The target is a C40 family peptidase from Terrisporobacter mayombei.

Target sequence: MKHKVQTPRVSRDQYKVGKSVSKSNLQPGDLIFSSTRSDGTVTHVGIYVGNSQMIHAPNSKSVVKKVDINNSYWNSVYVGAKRIL

Starting nanobody, numbered sequentially along the chain: QVQLVESGGGSVQAGGSLRLSCAASGSGLTLLQMGWFRQAPGKEREGVAALITATGPTYYANSVKGRFTVSLDNAKNTVYLQMNSLKPEDTALYYCAAVGASYPGGEVASVNIYWGQGTQVTVSA

Structure prediction before any mutation:
């Protein structure tokens, strides 16, 4: 088991694992990180599924929805993407 | 924390089948993706198959499409790799991997990758 990262605060640090991927190079399976906070703290993770679509699972009980990453809302909250698997 | 335990590896003749299992255990994390990687002697570890746990979309390396199927049993937190029409070039140590996230307070706080110890698959001509 790897040492887990203990970060009780700035959530931008919690997505440093994996390879950074530009929005133009997204491939299915890439994680998309978004922020709904003014300080840029990541609050949401989604998974790219191709065709400009992502699914998001904000917690284990949420309804998973497929959304267009290029609509004005999701574009405005986009922080970055990582390829982990 | 998540722990991954693989099983189902073994030896088989070309054309045969094997089914790998990977049981995930632990608490406090939501598994976003699970998948299988493999590493043959002298080669880099490569992705084989993966799935998005919530909705079930699957992804495959080109070399295994049509022969391998990844699936998930949510009740057992177990991902499977059904390997059919096996070839000697499929010989490798197969690893289970999972991407887990924590949501204290309803927002994502961490995302990490977890690995199993691997299970050997050997395919003889």
């Amino acid at each position: 088991m790897k040492h887990k990262v203990q970060t009780p605060r700035v959530s931008r640090d919690q997505y440093k694992v994996g390879k950074s991927v530009s929005k133009s190079n997204l491939q299915p399976g890439d994680l998309i990180f978004s922020s709904t906070r003014s300080d840029g703290t990541v609050t949401h993770v989604g998974i790219y599924v191709g065709n400009s679509q992502m699914i998001h699972a904000p917690n284990s009980k949420s309804v998973v929805k497929k959304v267009d990453i290029n609509n004005s809302y999701w574009n405005s909250v986009y922080v970055g993407a990582k390829r982990i698997l | 924390q998540v722990q991954l335990v693989e099983s189902g590896g073994g030896s088989v003749q070309a054309g045969g089948s094997l089914r790998l299992s990977c049981a995930a255990s632990g608490s406090g994390l939501t598994l976003l993706q699970m998948g299988w990687f493999r590493q043959a002697p002298g080669k880099e570890r490569e992705g084989v198959a993966a799935l998005i746990t919530a909705t079930g979309p699957t992804y495959y390396a080109n070399s295994v499409k049509g022969r391998f199927t990844v699936s998930l049993d949510n009740a057992k937190n177990t991902v499977y790799l059904q390997m059919n029409s096996l070839k000697p070039e499929d010989t490798a140590l197969y690893y289970c991997a999972a991407v887990g996230a924590s949501y204290p307070g309803g927002e994502v706080a961490s995302v990490n990758i977890y690995w199993g110890q691997g299970t050997q698959v050997t395919v003889s001509a």

All structures and outcomes here were computed, and none was measured experimentally.

The first trial was Q33M. Judged against the starting design, its predicted hold on the target was looser. Gln33 in CDR1 had hydrogen-bonded to the backbone of target Gly29 and packed against Gly29, Ile47 and Leu85. Methionine cannot donate that bond and may have offered too little in exchange, but the variant could not be placed reliably, so its contacts are unknown.

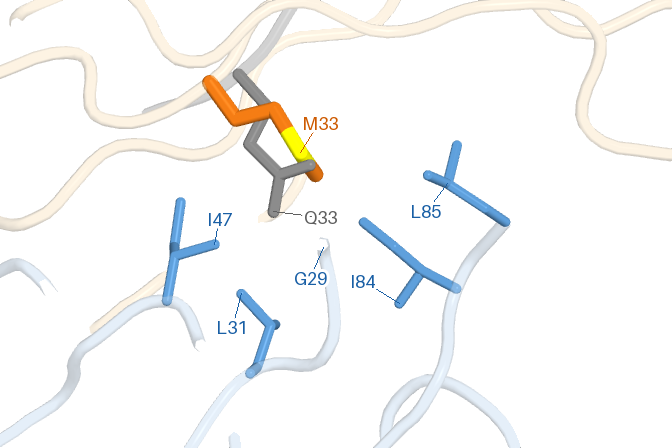
Q33M near target Gly29, Ile47 and Leu85, with the old side chain gray, the new one orange and target residues blue. Here and below, any dashes link polar atoms that lie close in one sampled model; the text goes by what most predictions agree on, which may be fewer bonds.

Applied to the incumbent, still the starting design, S110N was predicted to be binding-neutral. Ser110 in CDR3 had grazed target Gln14, and asparagine merely grazed Tyr15 instead. Neither small polar side chain seemed to contribute much.

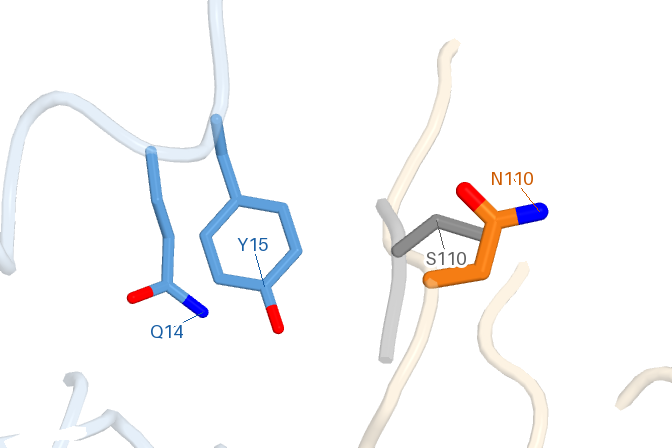
S110N beside target Gln14 and Tyr15.

Next came Q33P + V99G + I113D, which sharply lowered predicted affinity and left no trustworthy pose. Besides removing the Gln33 hydrogen bond, it replaced both CDR3 residues that had packed on target Ile84 and Leu85. Glycine and a charged aspartate are poor cover for hydrophobic side chains, though no single change could be blamed.

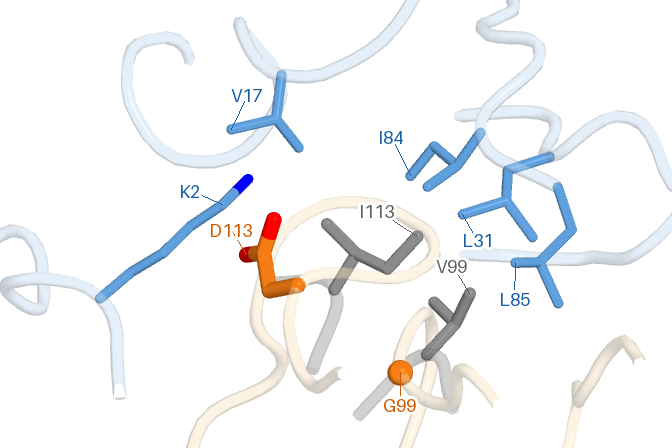
I113D and V99G near target Val17, Ile84 and Leu85, with the variant laid onto the earlier pose.

With I113R, the predicted hold was firmer. Like isoleucine, arginine packed against target Ile84 and Leu85, but it also hydrogen-bonded to the Ile84 backbone. Its long aliphatic stem and polar tip probably let it do both jobs. This variant became the incumbent.

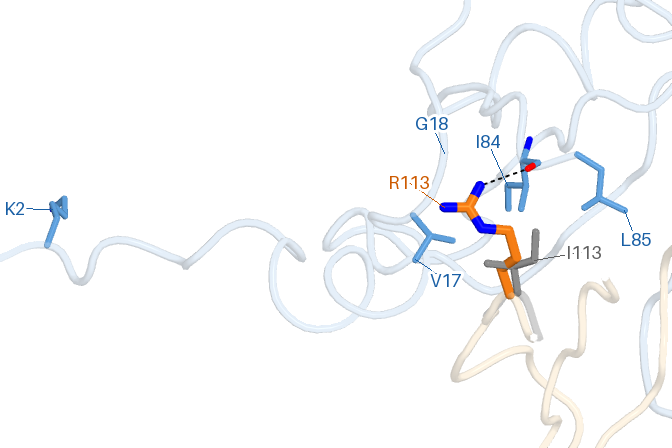
I113R beside target Val17, Ile84 and Leu85.

A97G + A109S + R113I, all in CDR3, was predicted to disfavor binding. Binder residue 97 still only brushed target Leu85, and residue 109 traded a glancing contact with Gln14 for one with Tyr15. Restoring isoleucine kept the packing but gave up the bond to target Ile84. Given the previous trial, that was the likeliest cause.

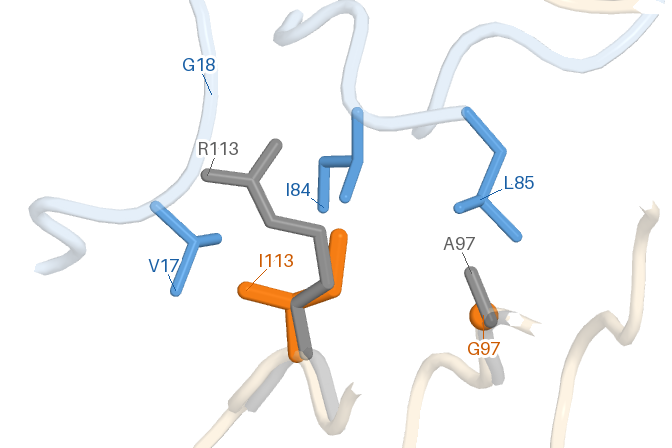
R113I and A97G near target Ile84 and Leu85.

Consider S110M. Relative to the incumbent, predicted affinity was neither raised nor lowered. The longer side chain reached target Tyr15 as well as Gln14 but only skimmed them, so Ser110 stayed.

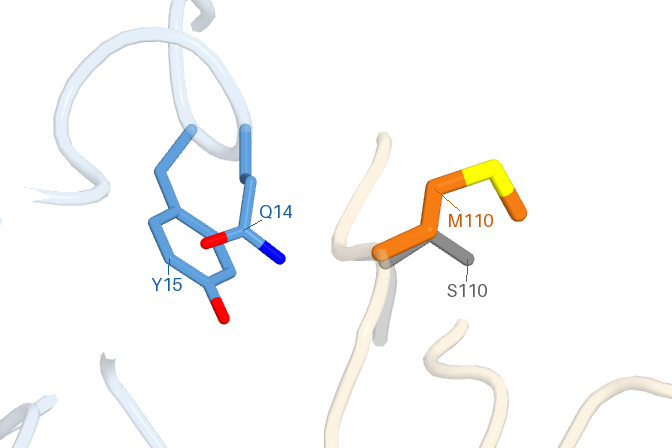
S110M beside target Gln14 and Tyr15.

The L32M + V99I + S110G variant had a looser predicted hold. Met32 in CDR1 added target Ile47 to the existing Val45 contact, and Ile99 added Leu31 to Ile84 and Leu85. Gly110 remained marginal, while binder Val108 picked up target Val42. The contacts did not explain the decline, a reminder that touching more residues need not mean fitting better.

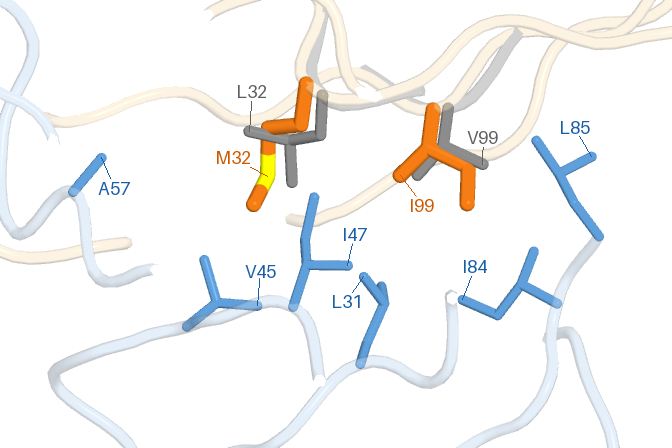
L32M and V99I among target Leu31, Val45, Ile47, Ile84 and Leu85.

T53V + T58Y + S110M was predicted to favor binding. In CDR2, neither threonine had steadily touched the target, and Val53 did not either. Tyr58, however, packed against target Pro28 and Gly29, taking over the Pro28 contact from binder Tyr59. Proline and glycine offer a surface that suits a flat ring. Met110 now packed on target Gln14, though it had been neutral alone. The trial could not apportion credit, and all three changes entered the incumbent.

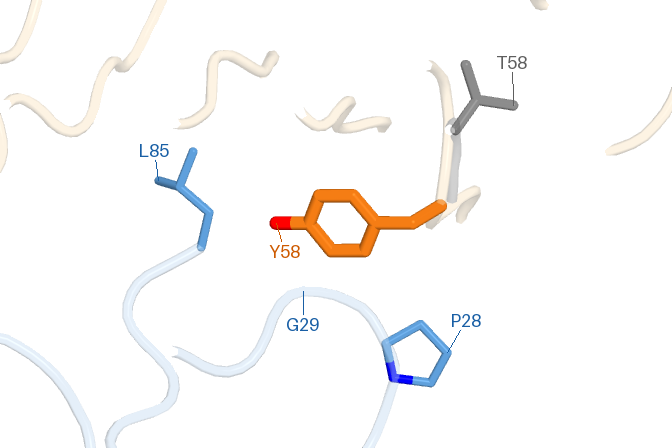
T58Y beside target Pro28, Gly29 and Leu85.

For Q33F + V99M + E107Y, predicted affinity fell steeply, and no dependable pose emerged. The replaced residues had supplied the bond to target Gly29, packing on Ile84 and Leu85, and, through Glu107 in CDR3, a salt bridge to Arg37 and packing on Thr43. Neutral tyrosine cannot form that salt bridge, but any of the changes might have contributed.

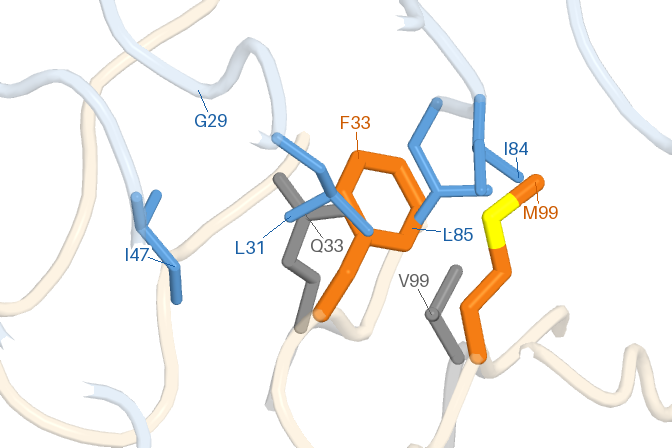
V99M and Q33F near target Leu31, Ile47, Ile84 and Leu85, with the variant laid onto the earlier pose.

V111N loosened the predicted hold. Val111 in CDR3 had packed on target Tyr15 and Phe33 and shared a backbone hydrogen bond with Gln14, whereas asparagine made no lasting contact. Binder Glu107 also lost its packing on target Thr43, and Val108 lost its backbone bond to that residue. A hydrophobic side chain here probably helped seat the surrounding loop.

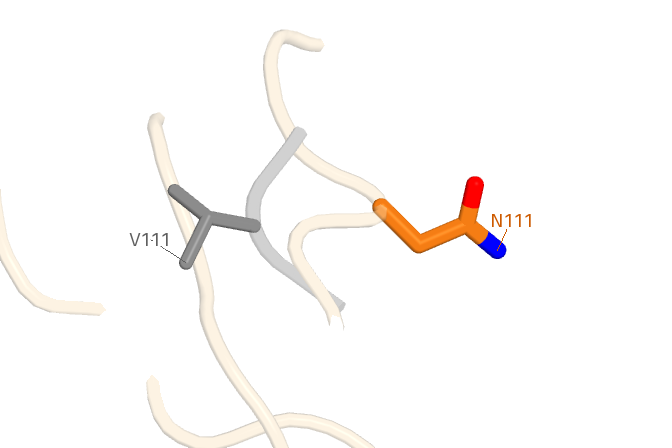
V111N with the old binder laid onto the new pose, and no target residue close enough to draw.

Applied to the incumbent, T55S + Y58L was predicted to disfavor binding strongly. Thr55 in CDR2 had packed on target Ile55, which serine, lacking the methyl group, hardly reached. Leu58 still contacted target Pro28 and Gly29, though perhaps less snugly than a ring. Either change, or both, could have been responsible.

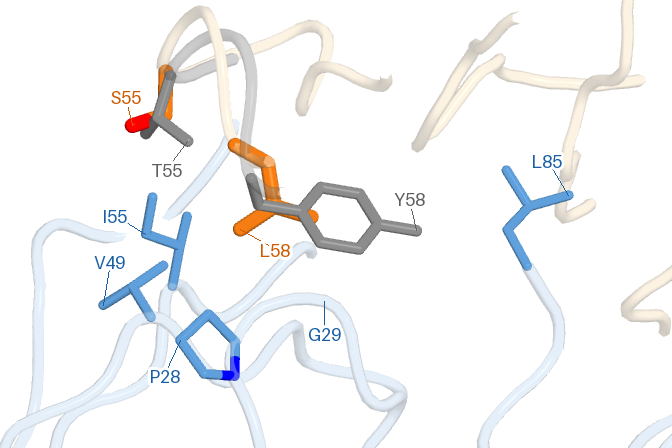
Y58L and T55S near target Pro28, Gly29 and Ile55.

Y58S + V99I + V111Y greatly lowered predicted affinity, and the binder adopted a different pose. Ser58 had no stable contact, and Ile99 packed on target Leu31 in place of Ile84 and Leu85. Tyr111 left the valine's partners to pack on target Thr43, His44 and Val45, with hydrogen bonds to the Ser11 and Ala57 backbones. Its bulk may have forced the shift, although it was not tested alone.

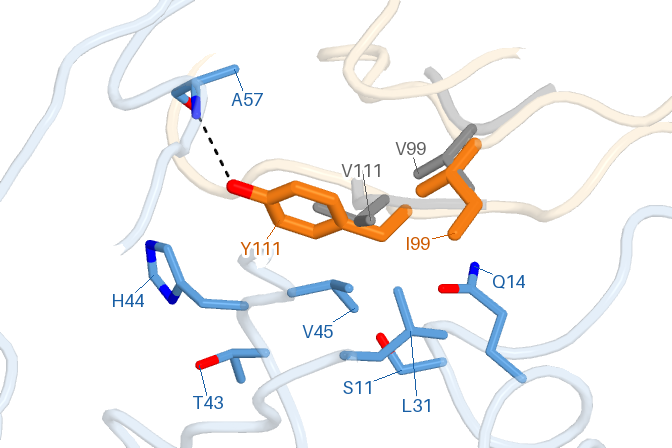
V111Y and V99I near target Ser11, Leu31, Thr43, His44, Val45 and Ala57, with the old binder laid onto the new pose.

Judged against the incumbent, the Y58T reversion had a looser predicted hold. Threonine lost the packing on target Pro28 and Gly29. Binder Tyr59 returned to Pro28, but Met110 stopped packing on target Gln14. With Val53 and Met110 still present, this trial isolated Tyr58 as a contributor to the earlier gain.

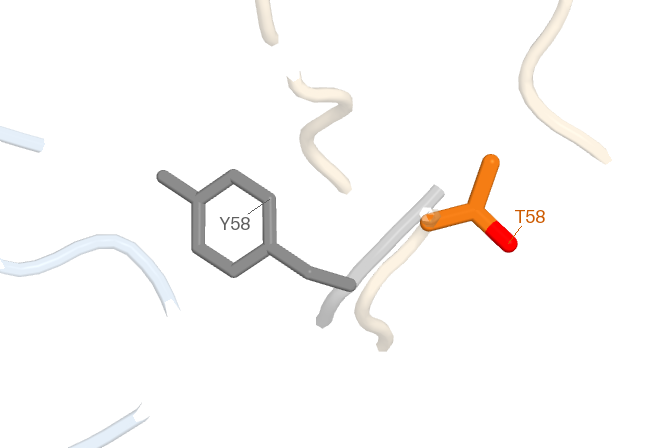
Y58T with the old binder laid onto the new pose, and no target residue near enough to draw.

L32F + G35N, both in CDR1, was predicted to disfavor binding. Phe32 packed on target Leu31, Val45 and Ile47, which leucine had only brushed, and on Ala57. Asn35 grazed target Ile84 where glycine had grazed Leu85. Binder Val111 gained target Val45, while Leu85 lost binder Val99 and Arg113 and gained Ala50 and Tyr59. The added bulk may have shifted the fit, but these mixed contacts gave no clear cause.

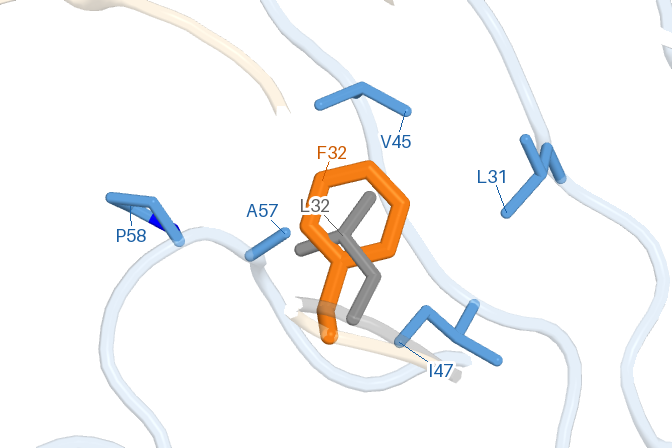
L32F among target Leu31, Val45, Ile47 and Ala57.

Consider Y58T + R113K. Relative to the incumbent, predicted affinity was much lower. Thr58 again lost contact, while Lys113 packed on target Ile84 without arginine's backbone bond or its Leu85 contact. New packing by binder Gln33, Thr55 and Tyr59 did not compensate. Since the drop exceeded that of Y58T alone, positive charge by itself was apparently no substitute for arginine.

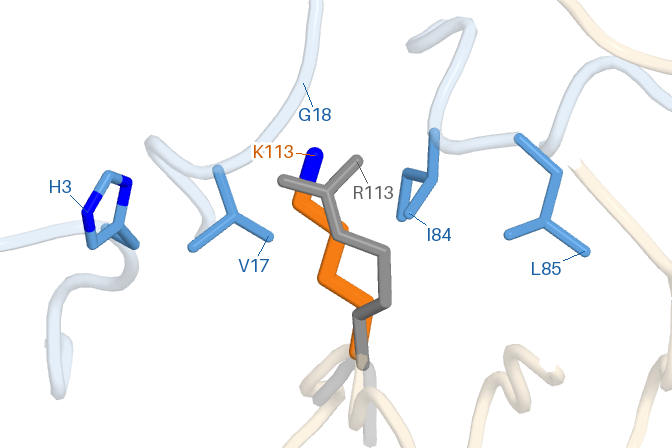
R113K beside target Val17, Ile84 and Leu85.

Q33W + G100Y gave a firmer predicted hold. Trp33 surrendered the bond to target Gly29 but packed against Ile47, Ile84 and Leu85. Its broad ring may have covered this hydrophobic patch well enough to repay the loss, where methionine had not. Binder Val99 released Leu85 and Arg113 stopped packing on Ile84 and Leu85, while Tyr59 gained Leu85 and Val111 gained target Val17 and Val45. Tyr100 in CDR3, like the glycine, had no steady contact, but an indirect role remained possible. Both changes joined the incumbent.

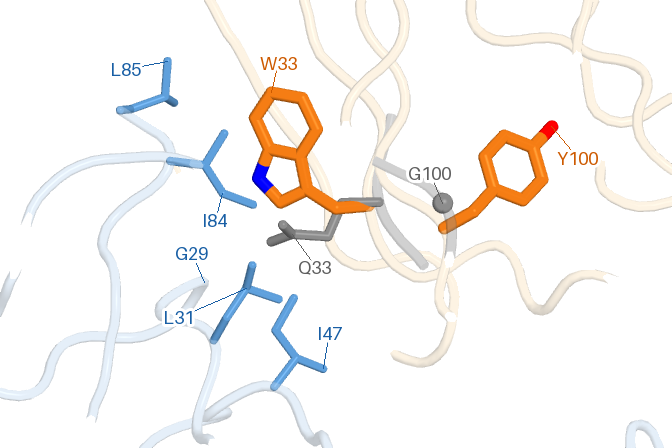
Q33W and G100Y near target Gly29, Ile47, Ile84 and Leu85.

Y58W was predicted to disfavor binding heavily. Tryptophan kept target Pro28 and Gly29 and added Leu85, while binder Val111 lost target Val17. Those contacts hardly explained so large a drop, though the bigger ring may have crowded the area around Leu85.

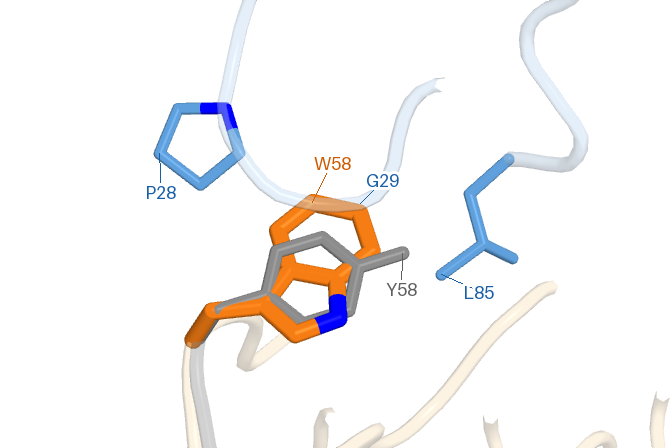
Y58W beside target Pro28, Gly29 and Leu85.

The best design overall carried Q33W + T53V + T58Y + G100Y + S110M + I113R. It had a confidently modelled interface and was predicted to bind far better than the start.

Final sequence: QVQLVESGGGSVQAGGSLRLSCAASGSGLTLLWMGWFRQAPGKEREGVAALIVATGPYYYANSVKGRFTVSLDNAKNTVYLQMNSLKPEDTALYYCAAVYASYPGGEVAMVNRYWGQGTQVTVSA

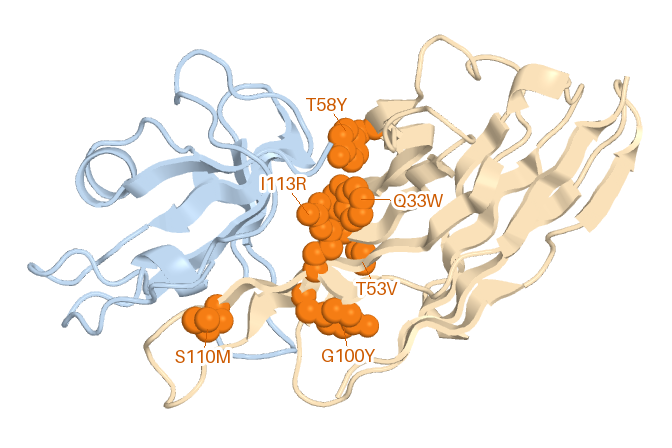
The final complex, with the target pale blue, the binder pale orange and side chains differing from the start as orange spheres.

The predictions favor a binder that covers the target's hydrophobic Leu31, Ile47, Ile84 and Leu85, here through Trp33, Phe37, Ile52, Tyr59 and Val99. At binder position 58, they favor tyrosine against target Pro28 and Gly29, over both smaller threonine and larger tryptophan.

In CDR3, they favor a compact hydrophobic residue at 111, facing target Val17, Phe33 and Val45. Arginine was preferred at 113, although in the final model it packed on target Val17 and no longer showed the Ile84 bond. The final interface also retained binder Glu107's salt bridge to target Arg37 and Tyr103's hydrogen bonding to the target backbone, neither tested in isolation. Position 110 tolerated both polar and hydrophobic single changes.

The predictions argue against methionine at binder position 33, asparagine at 111, and isoleucine or lysine at 113. Replacing Leu32 or Val99, or shortening Thr55, also deserves caution, though those changes only appeared in combinations. Extra contacts alone were no guarantee of a better predicted fit.